Designing a minibinder against an AIG2-like domain protein

How can a small helical protein grip a surface where aromatic and aliphatic side chains sit among histidines and arginines? Nonpolar groups benefit from being covered, while polar groups need partners to make up for the water they lose. This is the problem posed by a site on a gamma-glutamylcyclotransferase AIG2-like domain-containing protein from Polyangiaceae.

Target sequence, which may be one domain of the protein: MTTHEMVLFVYDNLMKGEEQHEWLATARPLGEATTTPEYALVDLGTTGALVQGGLVAVTGELYAIAPAALAALDVHRGHPILHRRAPIRLAGGQEAQAYLLSMEQAAGCRRVREGDWRKRRGAPGAVRARDNSPLVSWAKRRFDPPPR

Starting minibinder, 94 residues long: SMLEIIADSIANGLGSAIYEKNASAEDYAEYFDALEEVAKLHGYEEFISVIRKAKKLAIEAKEDPELREQLKKEAKKILKELLKAYEELKEREQ

Modelled complex:
């Protein structure tokens, strides 16, 4: 257990039964956990984000994850420029790694008031962009303007 | 798929470097280095030169904010290269 495994707290579509859980296929589940009430959970559409500096205890799951799997997940989540993976405080007094957004990045995002992704309500404010990946959509707006 | 994730990550990192102020040059270097390693692990060689160009541009954008307008033009060239590399890799995976 003292190898290079890290403890990762996940709180959105990475949780068991959620759309992106397969990213944790090689990780060892350590059970459910809750943060201290110093955070917020926001809904970005298909993913969520954890924000430090709120007043919510966020519910999630813990995983022991090997460096290679964590590196791939870092790419997927855009660490450290889009999300930043950093230590967070759990209610039991432990620390775990979690992906965070800053308060500035999260400004205007829809909040999951319960602090539990599984209890989020309504359609998220997210655009359904599966037909246009962010690359194609971003490039079209910036570098390939619409036909006249 | 990992192909689309890496391509999206390159584009988002490049755009973020030019339009946002939320990370340091060192953060962008770490980000693009990680992307390069994952691309190598998947055999996506066509992405490697694009990633290295994006890394260099992102570092320049953060160290010299005055160059931002000049670097937007270079970013457009890099994004065209990214789209070309993506299409080549996508065809190969069919």
């Amino acid at each position: 257990m003292t190898t290079h495994e890290m403890v990762l707290f996940v709180y959105d579509n990475l949780m068991k039964g959620e759309e992106q859980h397969e990213w944790l296929a090689t990780a060892r589940p350590l059970g459910e956990a809750t943060t201290t009430p110093e955070y917020a959970l926001v809904d970005l559409g298909t993913t969520g984000a954890l924000v430090q500096g709120g007043l919510v205890a966020v519910t999630g799951e813990l995983y022991a994850i090997a460096p290679a799997a964590l590196a791939a997940l870092d790419v997927h989540r855009g660490h450290p420029i889009l999300h930043r993976r950093a230590p967070i405080r759990l209610a039991g007094g432990q620390e775990a790694q979690a992906y965070l957004l800053s308060m500035e990045q999260a400004a205007g995002c829809r909040r999951v008031r319960e602090g539990d992704w599984r209890k989020r309500r309504g359609a998220p404010g997210a655009v359904r962009a599966r037909d246009n990946s962010p690359l194609v959509s971003w490039a079209k707006r910036r570098f390939d303007p619409p036909p006249r | 798929s990992m192909l689309e994730i890496i391509a999206d990550s390159i584009a988002n990192g490049l755009g973020s470097a030019i339009y946002e102020k939320n990370a340091s040059a060192e953060d962008y270097a770490e980000y693009f280095d990680a992307l390069e390693e994952v691309a190598k692990l998947h055999g996506y060689e066509e992405f490697i030169s694009v990633i290295r160009k994006a890394k260099k541009l992102a570092i320049e954008a953060k160290e010299d904010p005055e160059l931002r307008e000049q670097l937007k033009k270079e970013a457009k060239k890099i994004l065209k290269e990214l789209l070309k590399a993506y299409e080549e890799l996508k065809e190969r995976e069919q």

Every structure and binding outcome here comes from computation, and none from experiment. Each trial modifies the current lead, meaning the best design so far. Target residues are always marked as such, and all others belong to the binder.

1. Q: The starting design has no reliable placement on the target, so no contacts can be assigned to Ala7 in helix 1. What does Ala7→Phe do?

A: Predicted affinity is about the same, and the starting design remains the current lead. Phe7 finds no consistent partner on the target, which may be why its added nonpolar surface brings nothing.

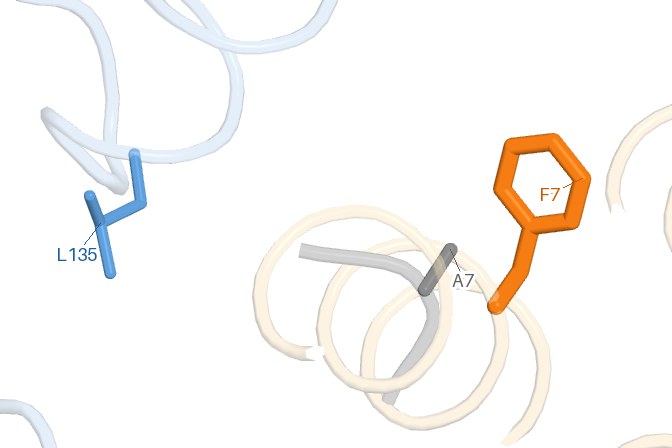
Ala7→Phe with target Leu135, showing the old side chain in gray, the new one in orange and the target residue in blue. The close-ups each come from a single predicted structure, whose polar contacts are dashed; some don't hold up in repeat predictions, and the text doesn't count them.

2. Q: Gly15 in helix 1 and Glu20 in a loop likewise have no assignable contacts. What follows from Gly15→Tyr/Glu20→Val?

A: The predicted effect is positive, and both replacements enter the current lead. Tyr15 lies against target Trp138, Arg142 and Phe143, while Val20 makes no lasting contact. A tyrosine ring plausibly suits these aromatic neighbors and the flat end of arginine, but the replacements arrive together, so neither can take the credit alone.

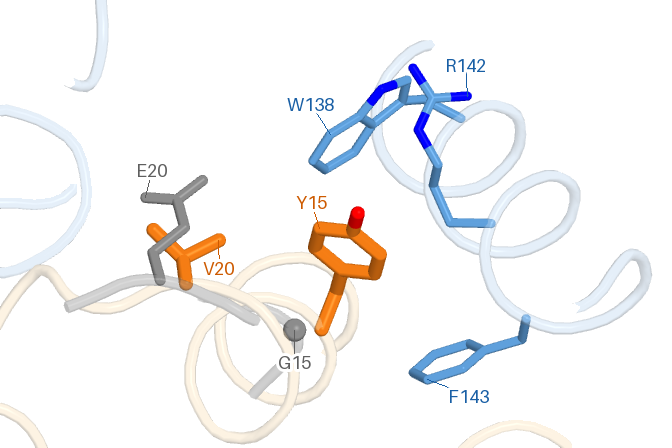
Gly15→Tyr/Glu20→Val, with target Trp138, Arg142 and Phe143.

3. Q: Tyr19 in helix 1 only grazes target Phe143. How does Tyr19→Ser fare?

A: It is expected to reduce affinity greatly and is dropped. The binder can no longer be placed with confidence. Losing so faint a contact does not by itself explain this result.

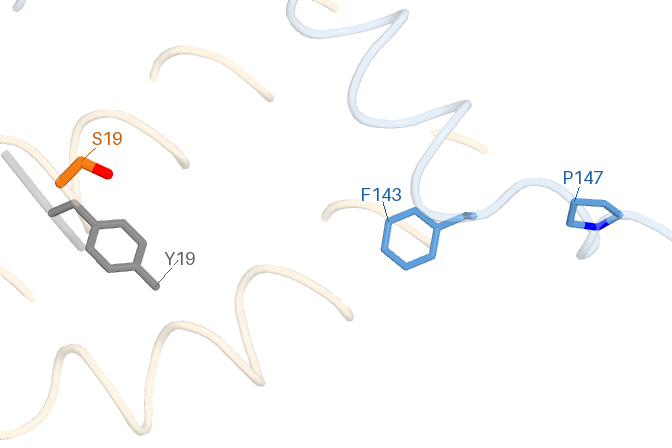
Tyr19→Ser, with target Phe143 and Pro147.

4. Q: Ala34 in helix 2 makes light contact with target Val75. What happens when Ala34→Gly removes its methyl group?

A: The predicted effect is strongly positive, and Gly34 is carried forward. It still brushes target Val75, but the binder shifts. Leu41 gains contact with target Ala68, while Ile5 leaves target His76, Asn12 leaves target Leu82, and Asn22 loses a hydrogen bond to the backbone of target Ile81. Glycine usually costs helix stability, but here the extra room may let the binder settle into a better position.

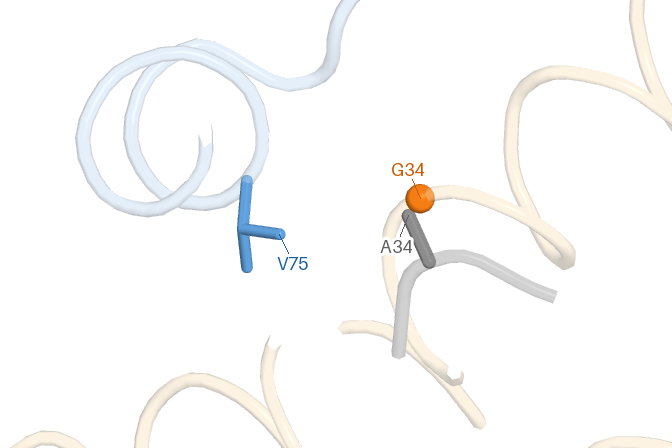
Ala34→Gly, with target Val75.

5. Q: Tyr31 in helix 2 rests on the target loop residues Gly78 and Ile81. What is the effect of Tyr31→His?

A: Predicted affinity falls steeply, so tyrosine stays. His31 keeps target Ile81 but loses target Gly78. The binder moves, bringing Ala23 onto target Ile81 and Leu83 onto target Phe143, and taking Met2 off target Ala72. The smaller, more polar ring probably covers the loop less well.

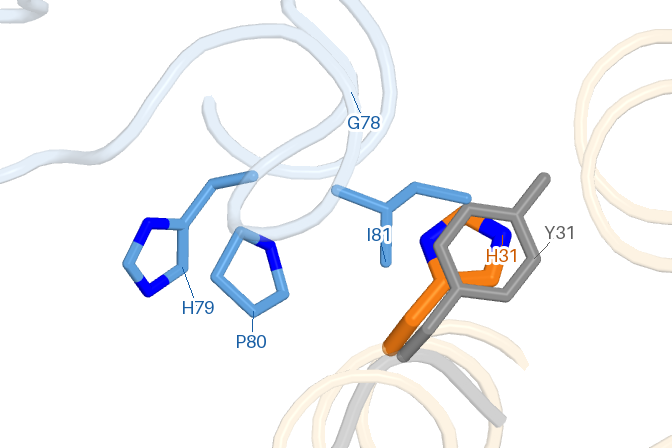
Tyr31→His, with target Gly78, His79, Pro80 and Ile81.

6. Q: Leu14 and Ile18 in helix 1 each just reach target Phe143. What comes of Leu14→Trp/Ile18→Met?

A: The pair is expected to reduce affinity and is set aside. Neither new side chain holds a steady target contact. Their shapes may fit less well even though both remain hydrophobic, but their separate effects are unknown.

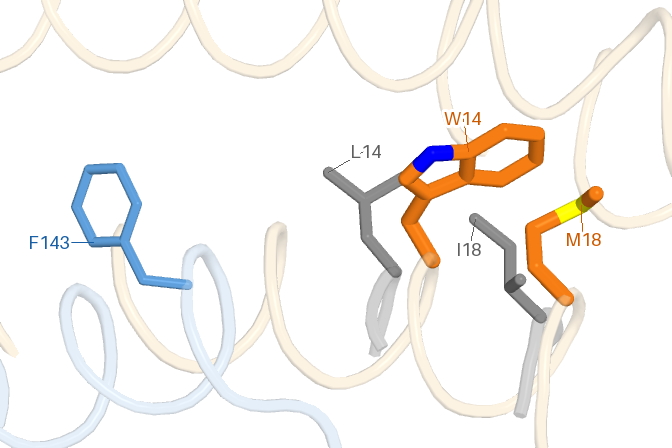
Leu14→Trp/Ile18→Met, with target Phe143.

7. Q: Asp8 in helix 1 brushes target Leu135. What happens when Asp8→Asn removes its charge?

A: The predicted effect is neutral, leaving the current lead unchanged. Asn8 lightly touches target Leu135 and Trp138. Since the two side chains are similar in size, the result suggests that the negative charge matters little here.

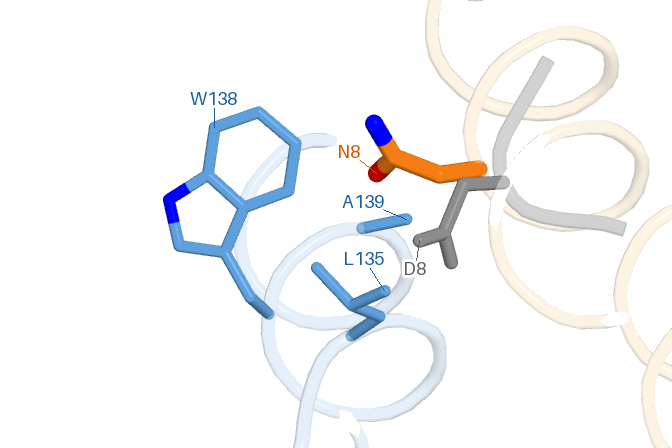
Asp8→Asn, with target Leu135, Trp138 and Ala139.

8. Q: Leu35 in helix 2 sits against target Val75. How does the design respond to Leu35→Pro?

A: The predicted effect is negative, and proline is not kept. Pro35 still meets target Val75, though Met2 loses target Ala72. Proline lacks the backbone hydrogen-bond donor that a helix uses, so strain in helix 2 is a likely cause.

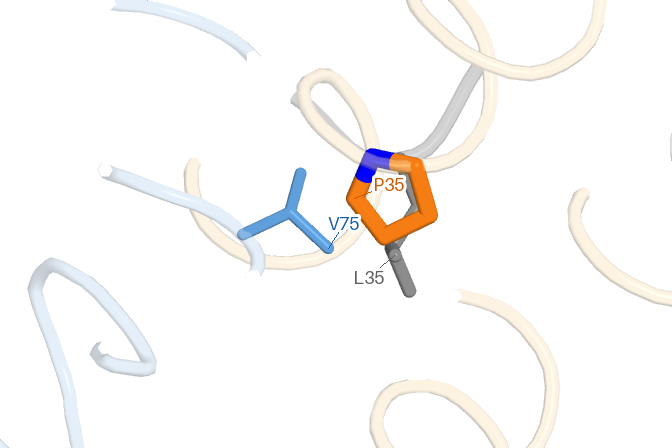
Leu35→Pro, with target Val75.

9. Q: Asp8 still has its glancing contact with target Leu135. What does Asp8→Thr bring?

A: Affinity is expected to stay about level, and Asp8 remains. Thr8 grazes target Leu135 and Ala139, while Ala23 picks up target Ile81 and Leu83 picks up target Phe143. Another small polar residue seems acceptable here, and additional contacts do not necessarily improve the prediction.

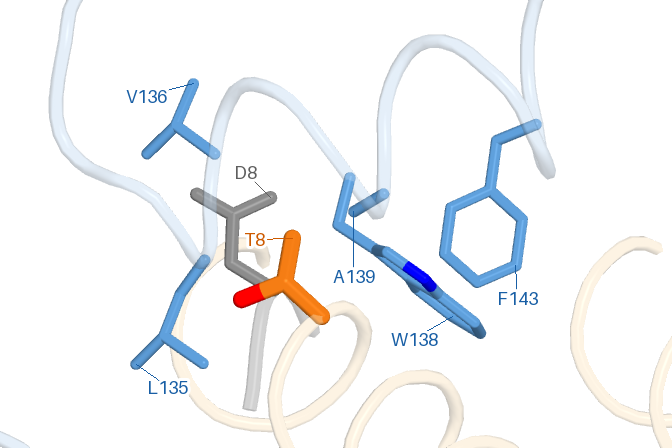
Asp8→Thr, with target Leu135, Val136, Trp138, Ala139 and Phe143.

10. Q: At the same position beside target Leu135, what does Asp8→Trp do?

A: Its predicted effect is strongly negative, and it is discarded. The variant has no dependable binding arrangement. Given that asparagine and threonine are tolerated, the bulk of the indole is a likelier cause than the loss of charge.

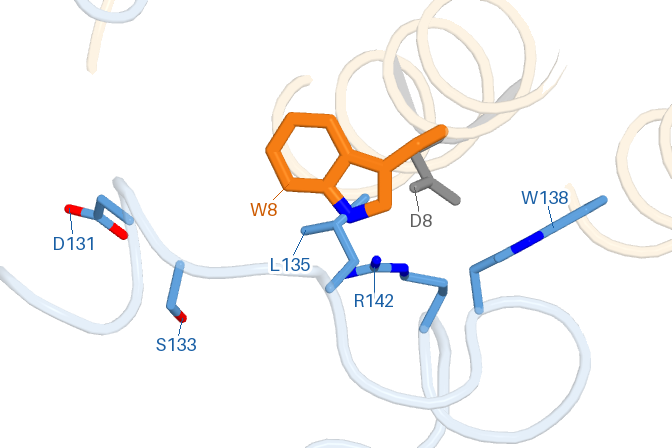
Asp8→Trp laid onto the earlier design's pose, with target Asp131, Ser133, Leu135, Trp138 and Arg142.

11. Q: Ile5 in helix 1 leans on target Trp23. What results from shortening it through Ile5→Val?

A: Little changes in predicted affinity, so the current lead keeps isoleucine. Val5 also rests on target Trp23, suggesting that either branched nonpolar side chain can serve this ring.

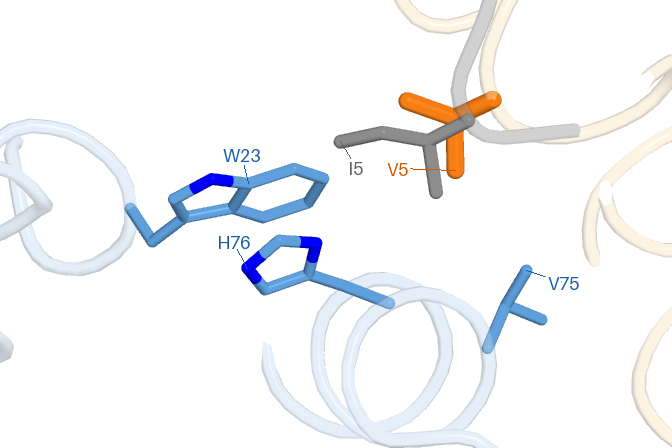
Ile5→Val, with target Trp23, Val75 and His76.

12. Q: Glu30 in helix 2 hydrogen-bonds to target His79 and lies against target Pro80. How does Glu30→Trp turn out?

A: A large reduction in affinity is expected, and Glu30 is retained. No reliable placement emerges for the variant. Tryptophan cannot accept a hydrogen bond as a carboxylate does, and it may also crowd the target loop.

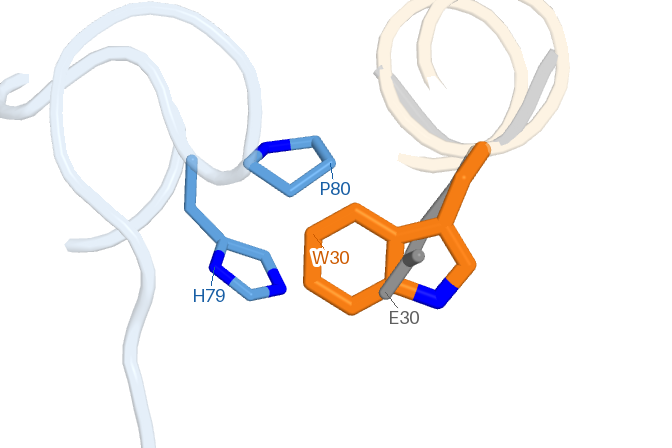
Glu30→Trp laid onto the earlier design's pose, with target His79 and Pro80.

13. Q: Ile6 in helix 1 has marginal contact with target Val75. What happens with Ile6→Gly?

A: The predicted effect is sharply negative, so Ile6 stays. The binder's position on the target becomes uncertain. The faint contact hardly accounts for this, but glycine may loosen helix 1 or remove packing within the binder.

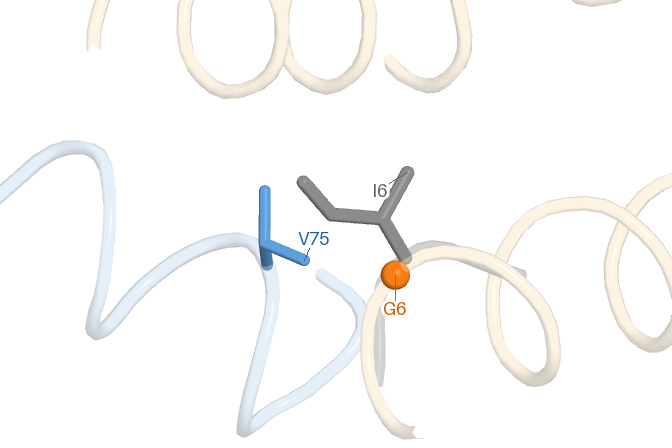
Ile6→Gly laid onto the earlier design's pose, with target Val75.

14. Q: Lys76 in helix 4 skims target Phe143 and Asp144. What is the consequence of Lys76→Ala?

A: Predicted binding is essentially unchanged, and the current lead stands. Ala76 keeps a light touch on target Phe143 alone. The lysine's proximity to an opposite charge apparently contributes little.

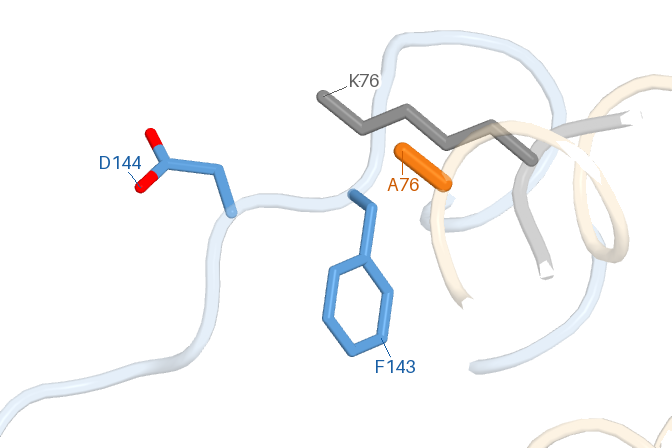
Lys76→Ala, with target Phe143 and Asp144.

15. Q: In the current lead, Tyr19 now sits against target Phe143. What does Tyr19→Asn do?

A: The predicted effect is about neutral, and Tyr19 stays. Asn19 has no persistent target contact, so the ring appears dispensable in this design. The contacts do not explain why serine fares so much worse, although trial 3 starts from an earlier lead without Gly34.

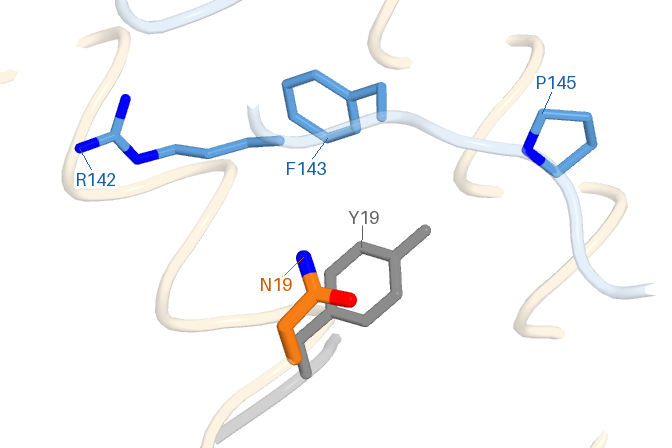
Tyr19→Asn, with target Arg142, Phe143 and Pro145.

16. Q: Tyr31 spans target Gly78 and Ile81. How does Tyr31→Leu compare?

A: It is expected to reduce affinity substantially and is not adopted. Leu31 reaches only target Ile81, the binder shifts, and Met2 parts from target Ala72. Polar histidine and nonpolar leucine both lose target Gly78, which suggests that tyrosine's length and broad ring are what matter.

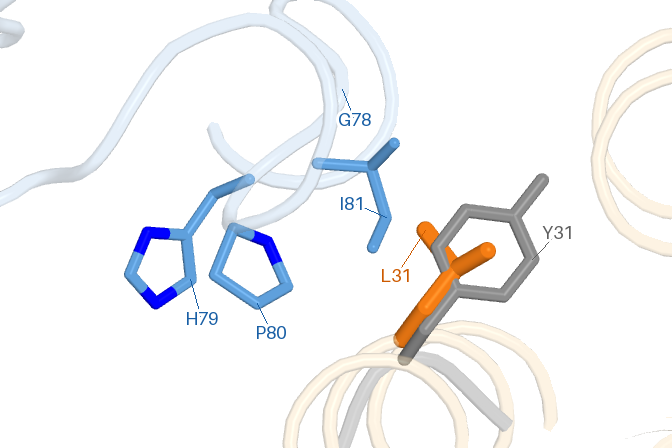
Tyr31→Leu, with target Gly78, His79, Pro80 and Ile81.

17. Q: In helix 2, Asp27 forms a salt bridge with target Arg84, and Val38 nestles against target Ala71 and Val75. What follows from Asp27→Leu/Val38→Lys?

A: Together they have a strongly negative predicted effect, and neither is kept. The complex cannot be modelled with confidence. Leucine cannot form the salt bridge, and lysine brings charge to a nonpolar patch, so either or both could be responsible.

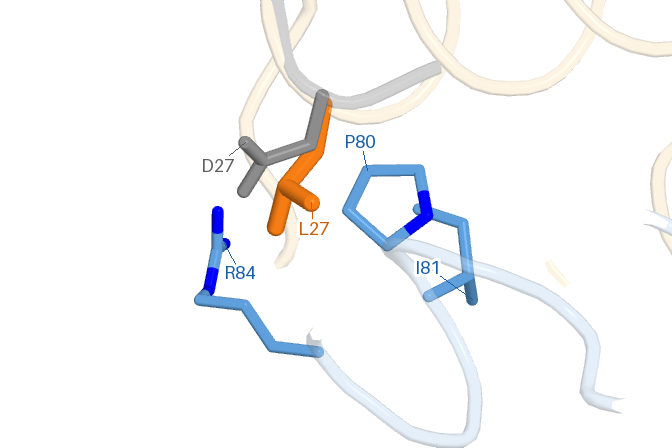
Asp27→Leu laid onto the earlier design's pose, with target Pro80, Ile81 and Arg84.

18. Q: Leu35 contacts target Val75. What happens when Leu35→Ile moves the side chain's branch point?

A: This replacement is expected to enhance affinity, and it joins the current lead. Ile35 stays on target Val75, Ala23 gains target Ile81, Leu79 gains target Trp138, and Met2 loses target Ala72. Isoleucine may adjust the packing while preserving the helical hydrogen bonding that proline interrupts. The Ala23 and Met2 changes also occur in poorer variants, so they alone do not explain the gain.

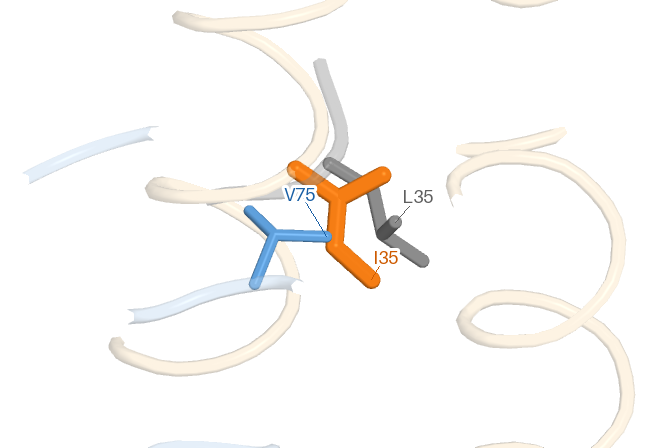
Leu35→Ile, with target Val75.

The best design overall comes from trial 18 and carries Gly15→Tyr/Glu20→Val/Ala34→Gly/Leu35→Ile. Its predicted binding is far better than that of the starting design, and its interface is modelled with confidence.

Final sequence: SMLEIIADSIANGLYSAIYVKNASAEDYAEYFDGIEEVAKLHGYEEFISVIRKAKKLAIEAKEDPELREQLKKEAKKILKELLKAYEELKEREQ

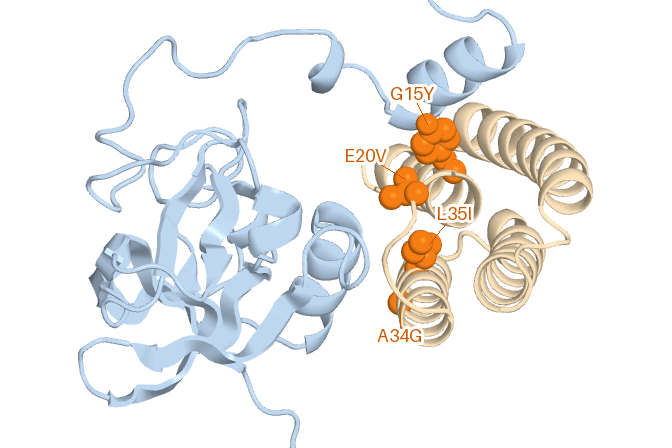
The whole final complex, with the target in pale blue, the binder in pale orange and the side chains that differ from the start as orange spheres.

On helix 2, the predictions favor acidic residues followed by closely fitted packing. Asp27 pairs with target Arg84, Glu30 hydrogen-bonds to target His79, and the large ring of Tyr31 covers target Gly78, Pro80 and Ile81. Further along, they favor glycine over alanine at position 34 and branched nonpolar side chains, Ile35 and Val38, against target Val75.

On helices 1 and 4, the favored design offers mostly nonpolar surfaces. Met2 and Ile5 meet target Trp23; Ala11, Tyr15 and Leu79 meet target Trp138; and Leu82, Leu83 and Tyr86 gather around target Leu135. Ser9 adds a hydrogen bond to the backbone of target Val75, and Tyr19 adds one to target Arg142. Most of these positions are not tested individually. There is latitude for valine at binder position 5, small polar residues at 8, asparagine at 19 and alanine at 76.

The predictions argue against tryptophan at binder positions 8 and 30, glycine at 6, proline at 35, histidine or leucine at 31 and, at least in an earlier lead, serine at 19. They also disfavor Leu14→Trp/Ile18→Met and Asp27→Leu/Val38→Lys, each judged only as a pair.